# A nanobody against a four-helix bundle protein

The target was a four-helix bundle protein from the bacterial candidate phyla. Its binding site combined an N-terminal loop with neighbouring helices, where hydrophobic side chains lay among charged ones.

Target sequence: MAQIVTYRDLVVWQRSVEMVVAIYSLTELFPTAERYGLTAQMRRAAVSVPSNIAEGRRRGSRKEYRQFMLIAYGSGAELETQIEIAKRLSFGDSEHFDKAESLLSEVMRMLNKVLSILRS

Starting nanobody: QVQLVESGGGVVQPGRSLRLSCAASGFYFYEFPTGWYRQAPGKQRELVARIDRLEDTINYADSVKGRFTISRDNSKNTMYLQMNSLKPEDTAVYYCAAEITGPRGKKTNYWGQGTQVTVSS

This is the structural model for those sequences.
């Protein structure tokens, strides 16, 4: 029987979607004044991670796969920075930060390994 | 579509070596846990060697530790089983496998068709 593997089967994609949900839960605690500020920026960066993983996997070449994984990795680093900013501004609580950071760290470790394997 | 194709089996004398290969299409080995299983006549299929999706963890059956080595060549999307110091007890059909867990947690194993290894004088 023919079986097809898609990006939905990748652990890195699955965890990145969970990370996005955690970021939405975290940013719901942010002041309403940040709706179009840090809240929107963090949600955009978070969504970009699984989006680029999916696009890269759907493309048919190793070069394209690596290129989109690099974009996902960069969006993750942007999000890491935004989380640090949110923490210093006291926009949330430790429980939501810990969950979001744990998931993002796991995703970033997986992306780093995949990029290492796809190098050149 | 997922395909796994084993090669490298054969008939060898005890104490000799064989190297099995598994070529994959439809996925990359580093995306999933993968491994080698074997099934001797009248026995259940058993794990021989398993490597995690990111190559962080490798597990061997006790009966093959120190004699068999699992590895991957990610540039060729190929997984190997180096089998040294072969014994008659290693006689079996060897299968390449990939362990895929979907987004809702459903685990599906994909198998190749197997390659026969026979160790006898």
């Amino acid at each position: 029987m023919a079986q097809i593997v898609t990006y939905r089967d990748l652990v890195v994609w699955q965890r990145s979607v969970e990370m996005v949900v955690a970021i939405y839960s975290l940013t719901e605690l942010f002041p309403t004044a940040e709706r179009y500020g840090l809240t929107a920026q963090m949600r955009r960066a978070a969504v970009s991670v699984p989006s680029n993983i999916a696009e890269g996997r759907r493309r048919g070449s190793r070069k394209e796969y690596r290129q989109f994984m690099l974009i996902a990795y960069g969006s993750g680093a942007e999000l890491e920075t935004q989380i640090e900013i949110a923490k210093r501004l006291s926009f949330g609580d430790s429980e939501h930060f810990d969950k979001a950071e744990s998931l993002l760290s796991e995703v970033m470790r997986m992306l780093n390994k995949v990029l290492s394997i796809l190098r050149s | 579509q997922v395909q796994l194709v084993e090669s490298g089996g054969g008939v060898v004398q005890p104490g000799r070596s064989l190297r099995l290969s598994c070529a994959a299409s439809g996925f990359y080995f580093y995306e999933f846990p993968t491994g080698w299983y074997r099934q001797a006549p009248g026995k259940q299929r058993e794990l021989v060697a398993r490597i995690d999706r990111l190559e962080d963890t490798i597990n061997y059956a006790d009966s093959v530790k120190g004699r068999f080595t699992i590895s991957r060549d990610n540039s060729k999307n190929t997984m190997y089983l180096q089998m040294n110091s072969l014994k008659p007890e290693d006689t079996a059909v060897y299968y390449c496998a990939a362990e895929i867990t979907g987004p809702r947690g459903k685990k599906t194993n994909y198998w190749g068709q197997g390659t026969q290894v026979t160790v006898s004088s």

Every structure and outcome here was computed by prediction, not measured. Residues were numbered sequentially along each chain, without an antibody numbering scheme. Each step made substitutions in the incumbent, the best binder so far, and was judged against it.

## CDR2, CDR3 and the flank of CDR1

Step 1 made L54D+Y110Q, and predicted affinity was compromised. Binder L54 had rested against target M110 and K113, with a backbone hydrogen bond to the lysine, while binder Y110 had packed against target Q3 and hydrogen-bonded to it. The variant could not be placed reliably. Lost hydrophobic surface was a plausible cause, but neither substitution could be singled out.

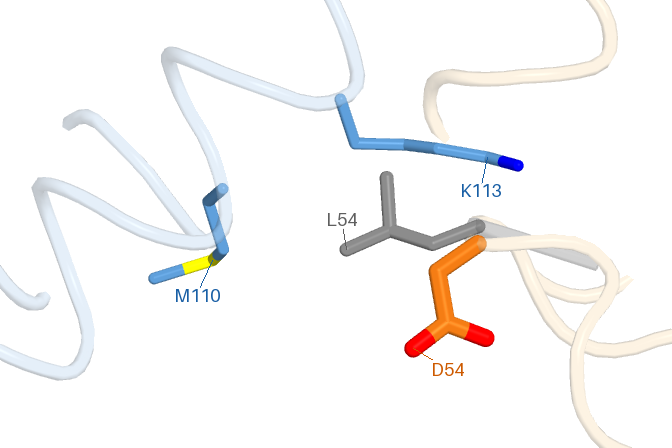
L54D laid onto the earlier pose, with the old side chain in gray, the new one in orange, and target M110 and K113 in blue. Throughout, dashed lines are the polar contacts of just the one model drawn; the text counts only contacts that most of the models share.

In step 2, Y28I was a likely setback for modelled binding. The binder's tyrosine had lain against target Y65, and with isoleucine no dependable pose emerged. A broad, flat ring probably suited that aromatic neighbour better than a branched aliphatic chain.

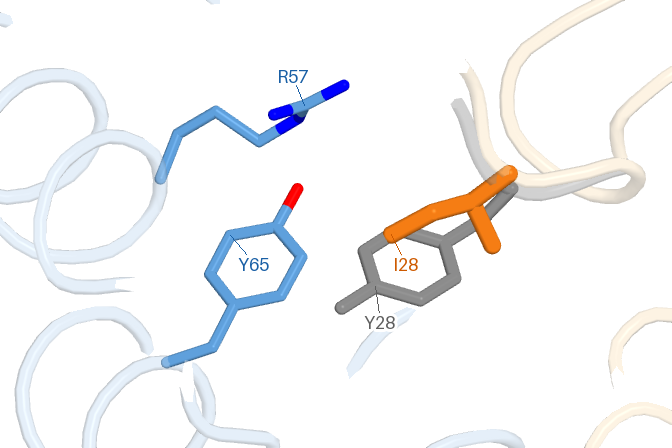
Y28I beside target R57 and Y65.

With R53N+G102P in step 3, the complex was expected to form more readily, and this variant became the incumbent. Binder R53 had touched target V11, whereas asparagine kept no steady contact. Position 102 only grazed target D9 and Q14 before and after, so the contacts did not explain the gain. Removing a charge near hydrophobic residues might have helped, as might stiffening CDR3 with proline.

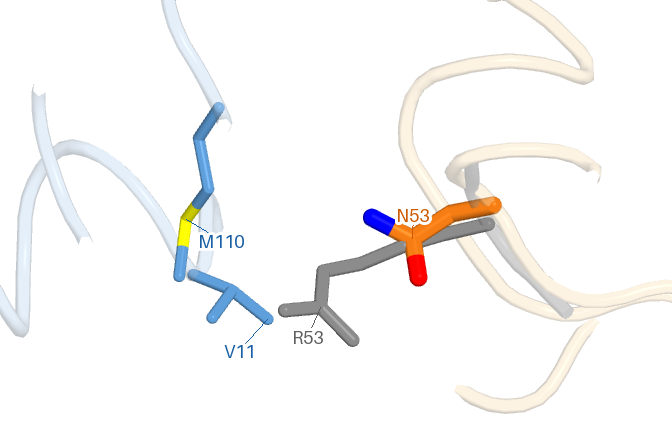
R53N near target V11 and M110.

For I100E in step 4, computed affinity fell. Both side chains packed against target D9, but glutamate brought a negative charge close to that aspartate, suggesting repulsion. Binder P103 also lost contact with target R8. A new salt bridge from binder E55 to target K113 and a contact from binder Y110 to target V5 did not compensate.

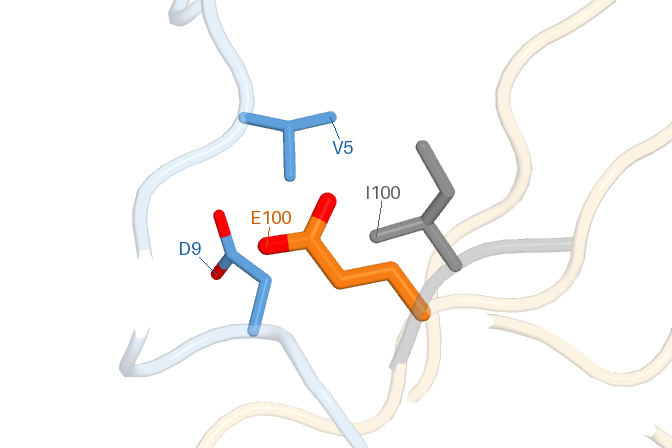
I100E beside target V5 and D9.

## The aromatic and acidic side chains of CDR1

F32T, in step 5, was predicted to be a major setback. The binder's phenylalanine had covered target V5 and D9, where the N-terminal loop led into a helix. With threonine the binder had no convincing placement, probably because so short a side chain could not fill the ring's space.

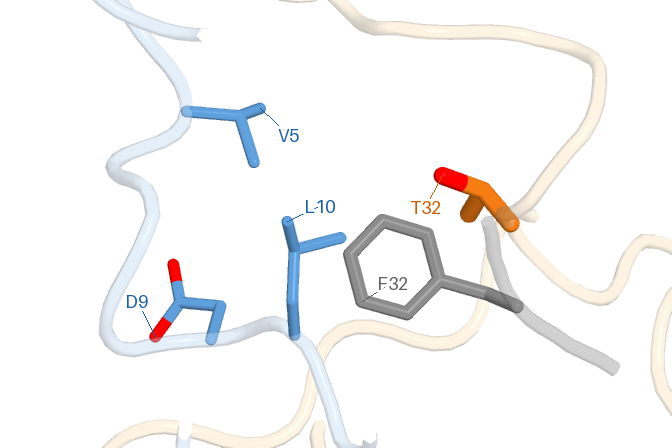
F32T among target V5, D9 and L10.

After F27V+F32N in step 6, the complex was expected to form far less readily. Both binder rings had leaned on target V5, with F32 also reaching target D9, and without them the pose was uncertain. Given step 5, losing F32 could have been enough, leaving the cost of F27V unknown.

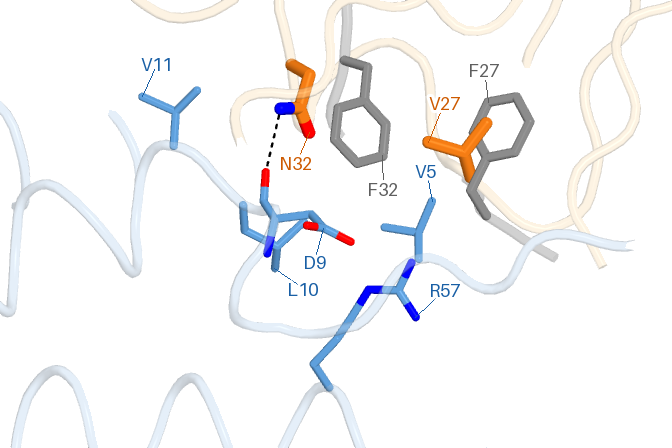
F27V+F32N with target V5, D9, L10, V11 and R57.

Step 7 tried F32A, and predicted affinity was severely compromised. Again the ring that had met target V5 and D9 was gone, and no trustworthy pose remained. Because alanine is nonpolar, this pointed to missing bulk, more than added polarity, as the shared problem at binder position 32.

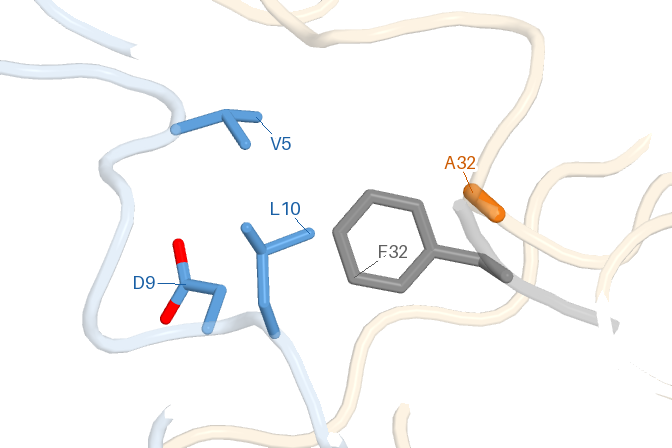
F32A among target V5, D9 and L10.

In step 8, Y30R+I100V was modelled as a large setback. Binder Y30 had packed against target I117, and binder I100 against target D9, but the variant's contacts could not be assigned with confidence. Arginine may have been a poor partner for a hydrophobic patch bordered by positive charges, although shortening position 100 could also have contributed.

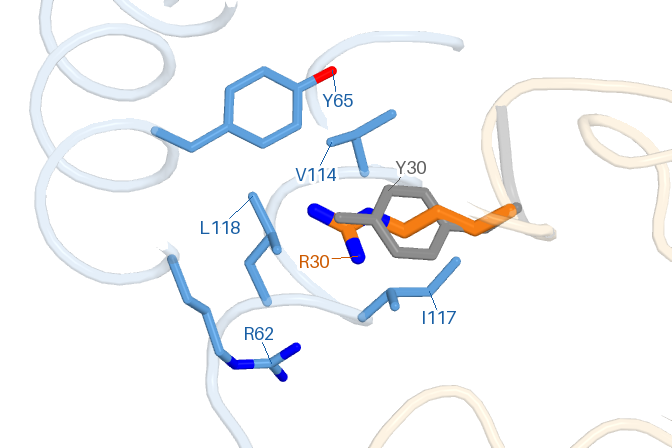
Y30R laid onto the earlier pose, near target R62, Y65, V114, I117 and L118.

With E31L in step 9, the complex was predicted to form much less readily. Binder E31 had made a salt bridge with target R57 and a hydrogen bond to target Y65, while resting on target L10. Leucine could supply neither polar interaction, which probably explained why the variant lacked a well-defined pose.

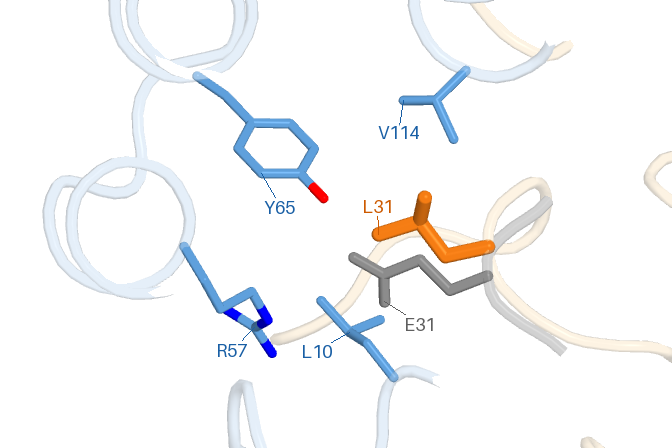
E31L with target L10, R57, Y65 and V114.

## Where CDR2 and CDR1 met the helices

Step 10 made L54I+Y110W, and predicted affinity improved, giving a new incumbent. Binder position 54 kept target M110, gave up its packing and backbone hydrogen bond with target K113, and reached target V11 and E106. Binder W110 retained the contact with target Q3 and added target V5. Either the branched isoleucine or the larger ring could have tightened the fit.

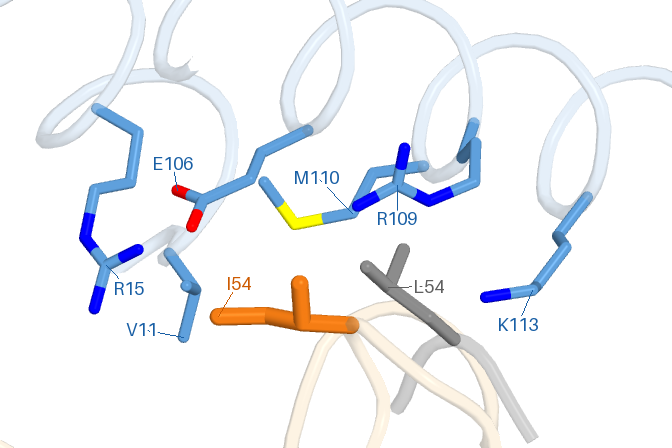
L54I with the old binder laid onto the new pose, near target V11, E106, M110 and K113.

Y30N+F32E, in step 11, was computed to be a severe setback. In the incumbent, binder Y30 lay across target K113, V114 and I117, and binder F32 across target V5, D9 and L10. Exchanging both rings for polar groups left no credible pose. Besides the probable loss of packing, glutamate may have been repelled by target D9.

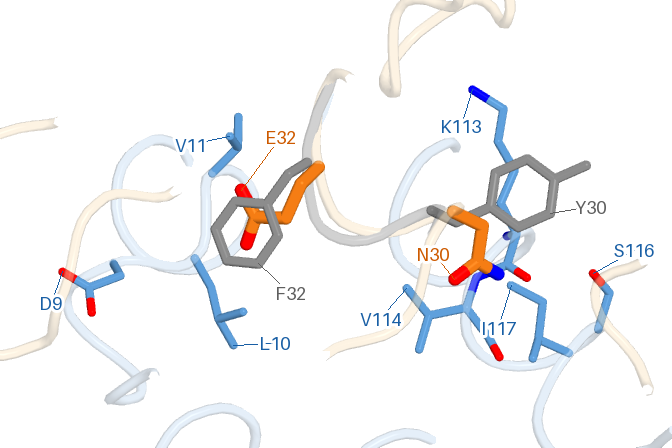
Y30N+F32E laid onto the earlier pose, near target D9, L10, K113, V114 and I117.

After N53V in step 12, the complex was expected to form far more readily, and the variant became the incumbent. Binder N53 had by then acquired a contact with target V11 and a backbone hydrogen bond to target K113. Valine kept both and added target M110, suggesting that a compact nonpolar group fitted well between the two hydrophobic residues. Elsewhere, binder F27 met target V5, binder I54 met target R109, and binder Y30 gained a backbone hydrogen bond to target K113.

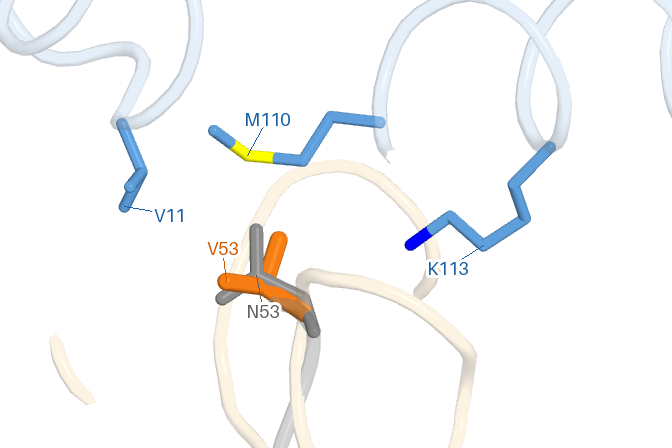
N53V beside target V11, M110 and K113.

For E31M+F32I in step 13, modelled affinity dropped sharply. Methionine touched target L10 and Y65 but lacked the glutamate's salt bridge and hydrogen bond. Isoleucine held target V5 but no longer reached D9 or L10. Binder P33 and I54 picked up target V11, while most contacts gained in step 12 disappeared. Hydrophobicity alone appeared insufficient for this pair of positions.

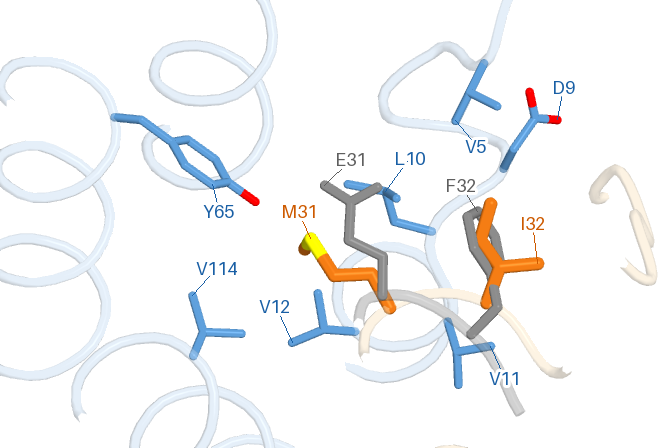
E31M+F32I with target V5, D9, L10, V11 and Y65.

In step 14, the reversion I54L was a predicted setback. Leucine kept target R109 and M110 but lost E106. Binder Y30 and V53 lost their backbone hydrogen bonds to target K113, while binder E55 traded packing against target R109 for a salt bridge with that lysine. As the two side chains are isomers, shape probably mattered, and isoleucine may thus have supplied some of the gain in step 10.

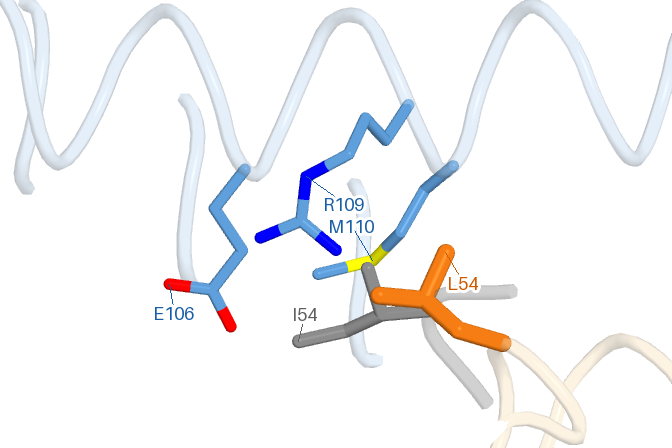
I54L beside target E106, R109 and M110.

## Along the target's C-terminal helix

With G26E+V53I in step 15, the complex was predicted to form less readily. Binder G26 had only brushed target V5 and R57, and E26 made a backbone hydrogen bond to the arginine. Binder I53 still touched target V11 and M110, but it and binder Y30 lost their backbone hydrogen bonds to target K113, amid other packing shifts. The extra carbon may have crowded the site, though G26E could not be excluded as the cause.

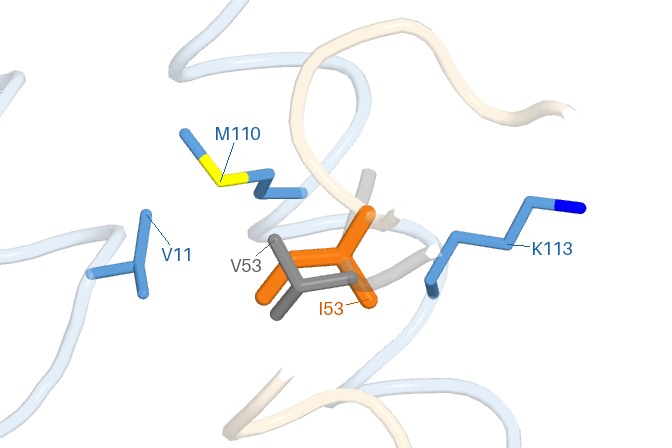
V53I beside target V11, M110 and K113.

Step 16 made Y28I+I100R, and expected affinity was reduced. Binder position 28 left target Y65 for target V114, I117 and L118, while binder R100 added a salt bridge to target D9. Among other shifts, binder F27 left target V5, and binder Y30 lost its backbone hydrogen bond to target K113. The result agreed with step 2, so it did not show whether arginine alone would help or harm.

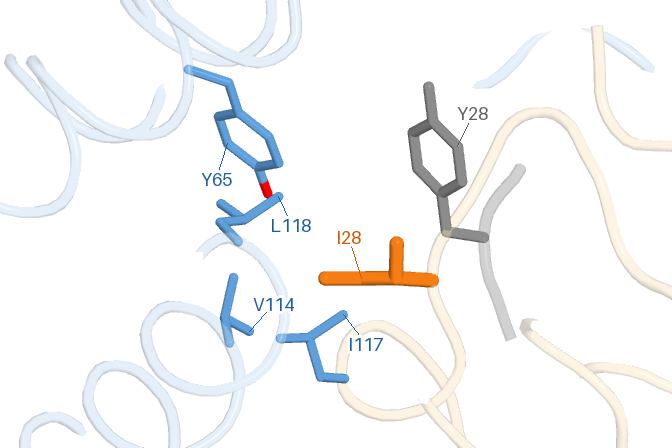
Y28I with target Y65, V114, I117 and L118.

Y30F+D56I, in step 17, was a likely setback for computed binding. Phenylalanine kept target V114 and I117 and added Y65 and L118, but the backbone hydrogen bonds from binder positions 30 and 53 to target K113 were lost. Binder I56 still touched that lysine, without the aspartate's salt bridge. Wider hydrophobic contact apparently did not repay the polar losses, although neither substitution was tested alone.

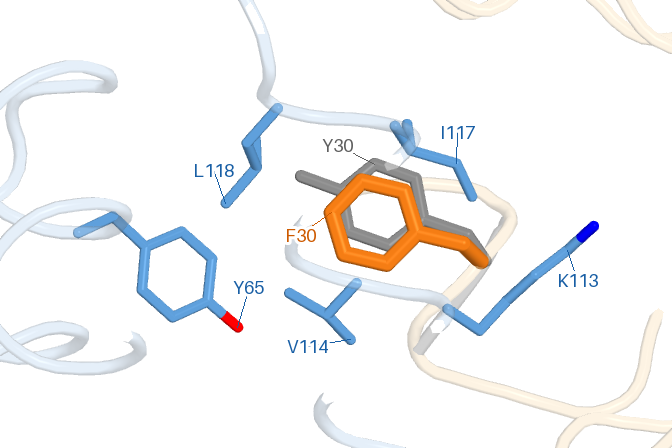
Y30F with target Y65, K113, V114, I117 and L118.

## The interface as a whole

The best design was the incumbent from step 12, which carried R53V+L54I+G102P+Y110W relative to the start and was predicted to bind far better, with a confidently modelled interface.

Final nanobody: QVQLVESGGGVVQPGRSLRLSCAASGFYFYEFPTGWYRQAPGKQRELVARIDVIEDTINYADSVKGRFTISRDNSKNTMYLQMNSLKPEDTAVYYCAAEITPPRGKKTNWWGQGTQVTVSS

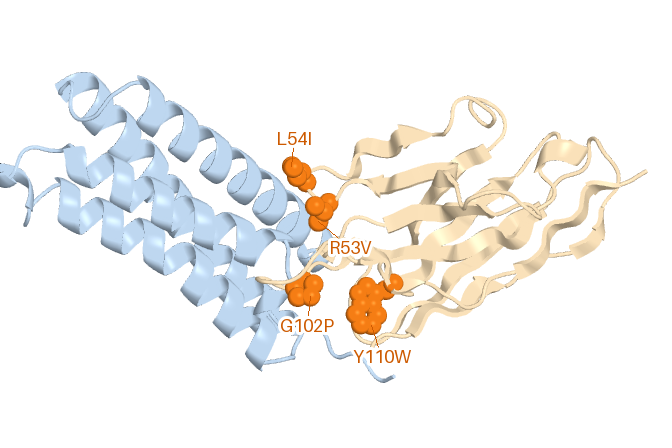
The whole final complex, with the target in pale blue, the binder in pale orange, and side chains that differ from the start as orange spheres.

The predictions favored an aromatic CDR1 with a well-placed acid. Binder F32 covered target V5, D9 and L10, and binder E31 paired with target R57 and Y65; every variant replacing either fared far worse. Tyrosine was preferred at binder position 28, against target Y65. It also seemed preferable at position 30, against target V114 and I117, though that evidence came only from paired substitutions.

In CDR2, the predictions favored compact, beta-branched hydrophobic residues: valine at 53 against target V11 and M110, and isoleucine at 54 against target E106, R109 and M110. Beside them, binder E55 and D56 formed salt bridges with target R109 and K113, respectively. In CDR3, P102 and W110 belonged to the best design, but their separate contributions remained unknown.

The predictions argued against shrinking the CDR1 rings, making binder position 31 nonpolar, or placing an acid beside target D9. They also disfavored later variants that gave up the backbone hydrogen bonds from binder positions 30 and 53 to target K113, even when new contacts appeared elsewhere.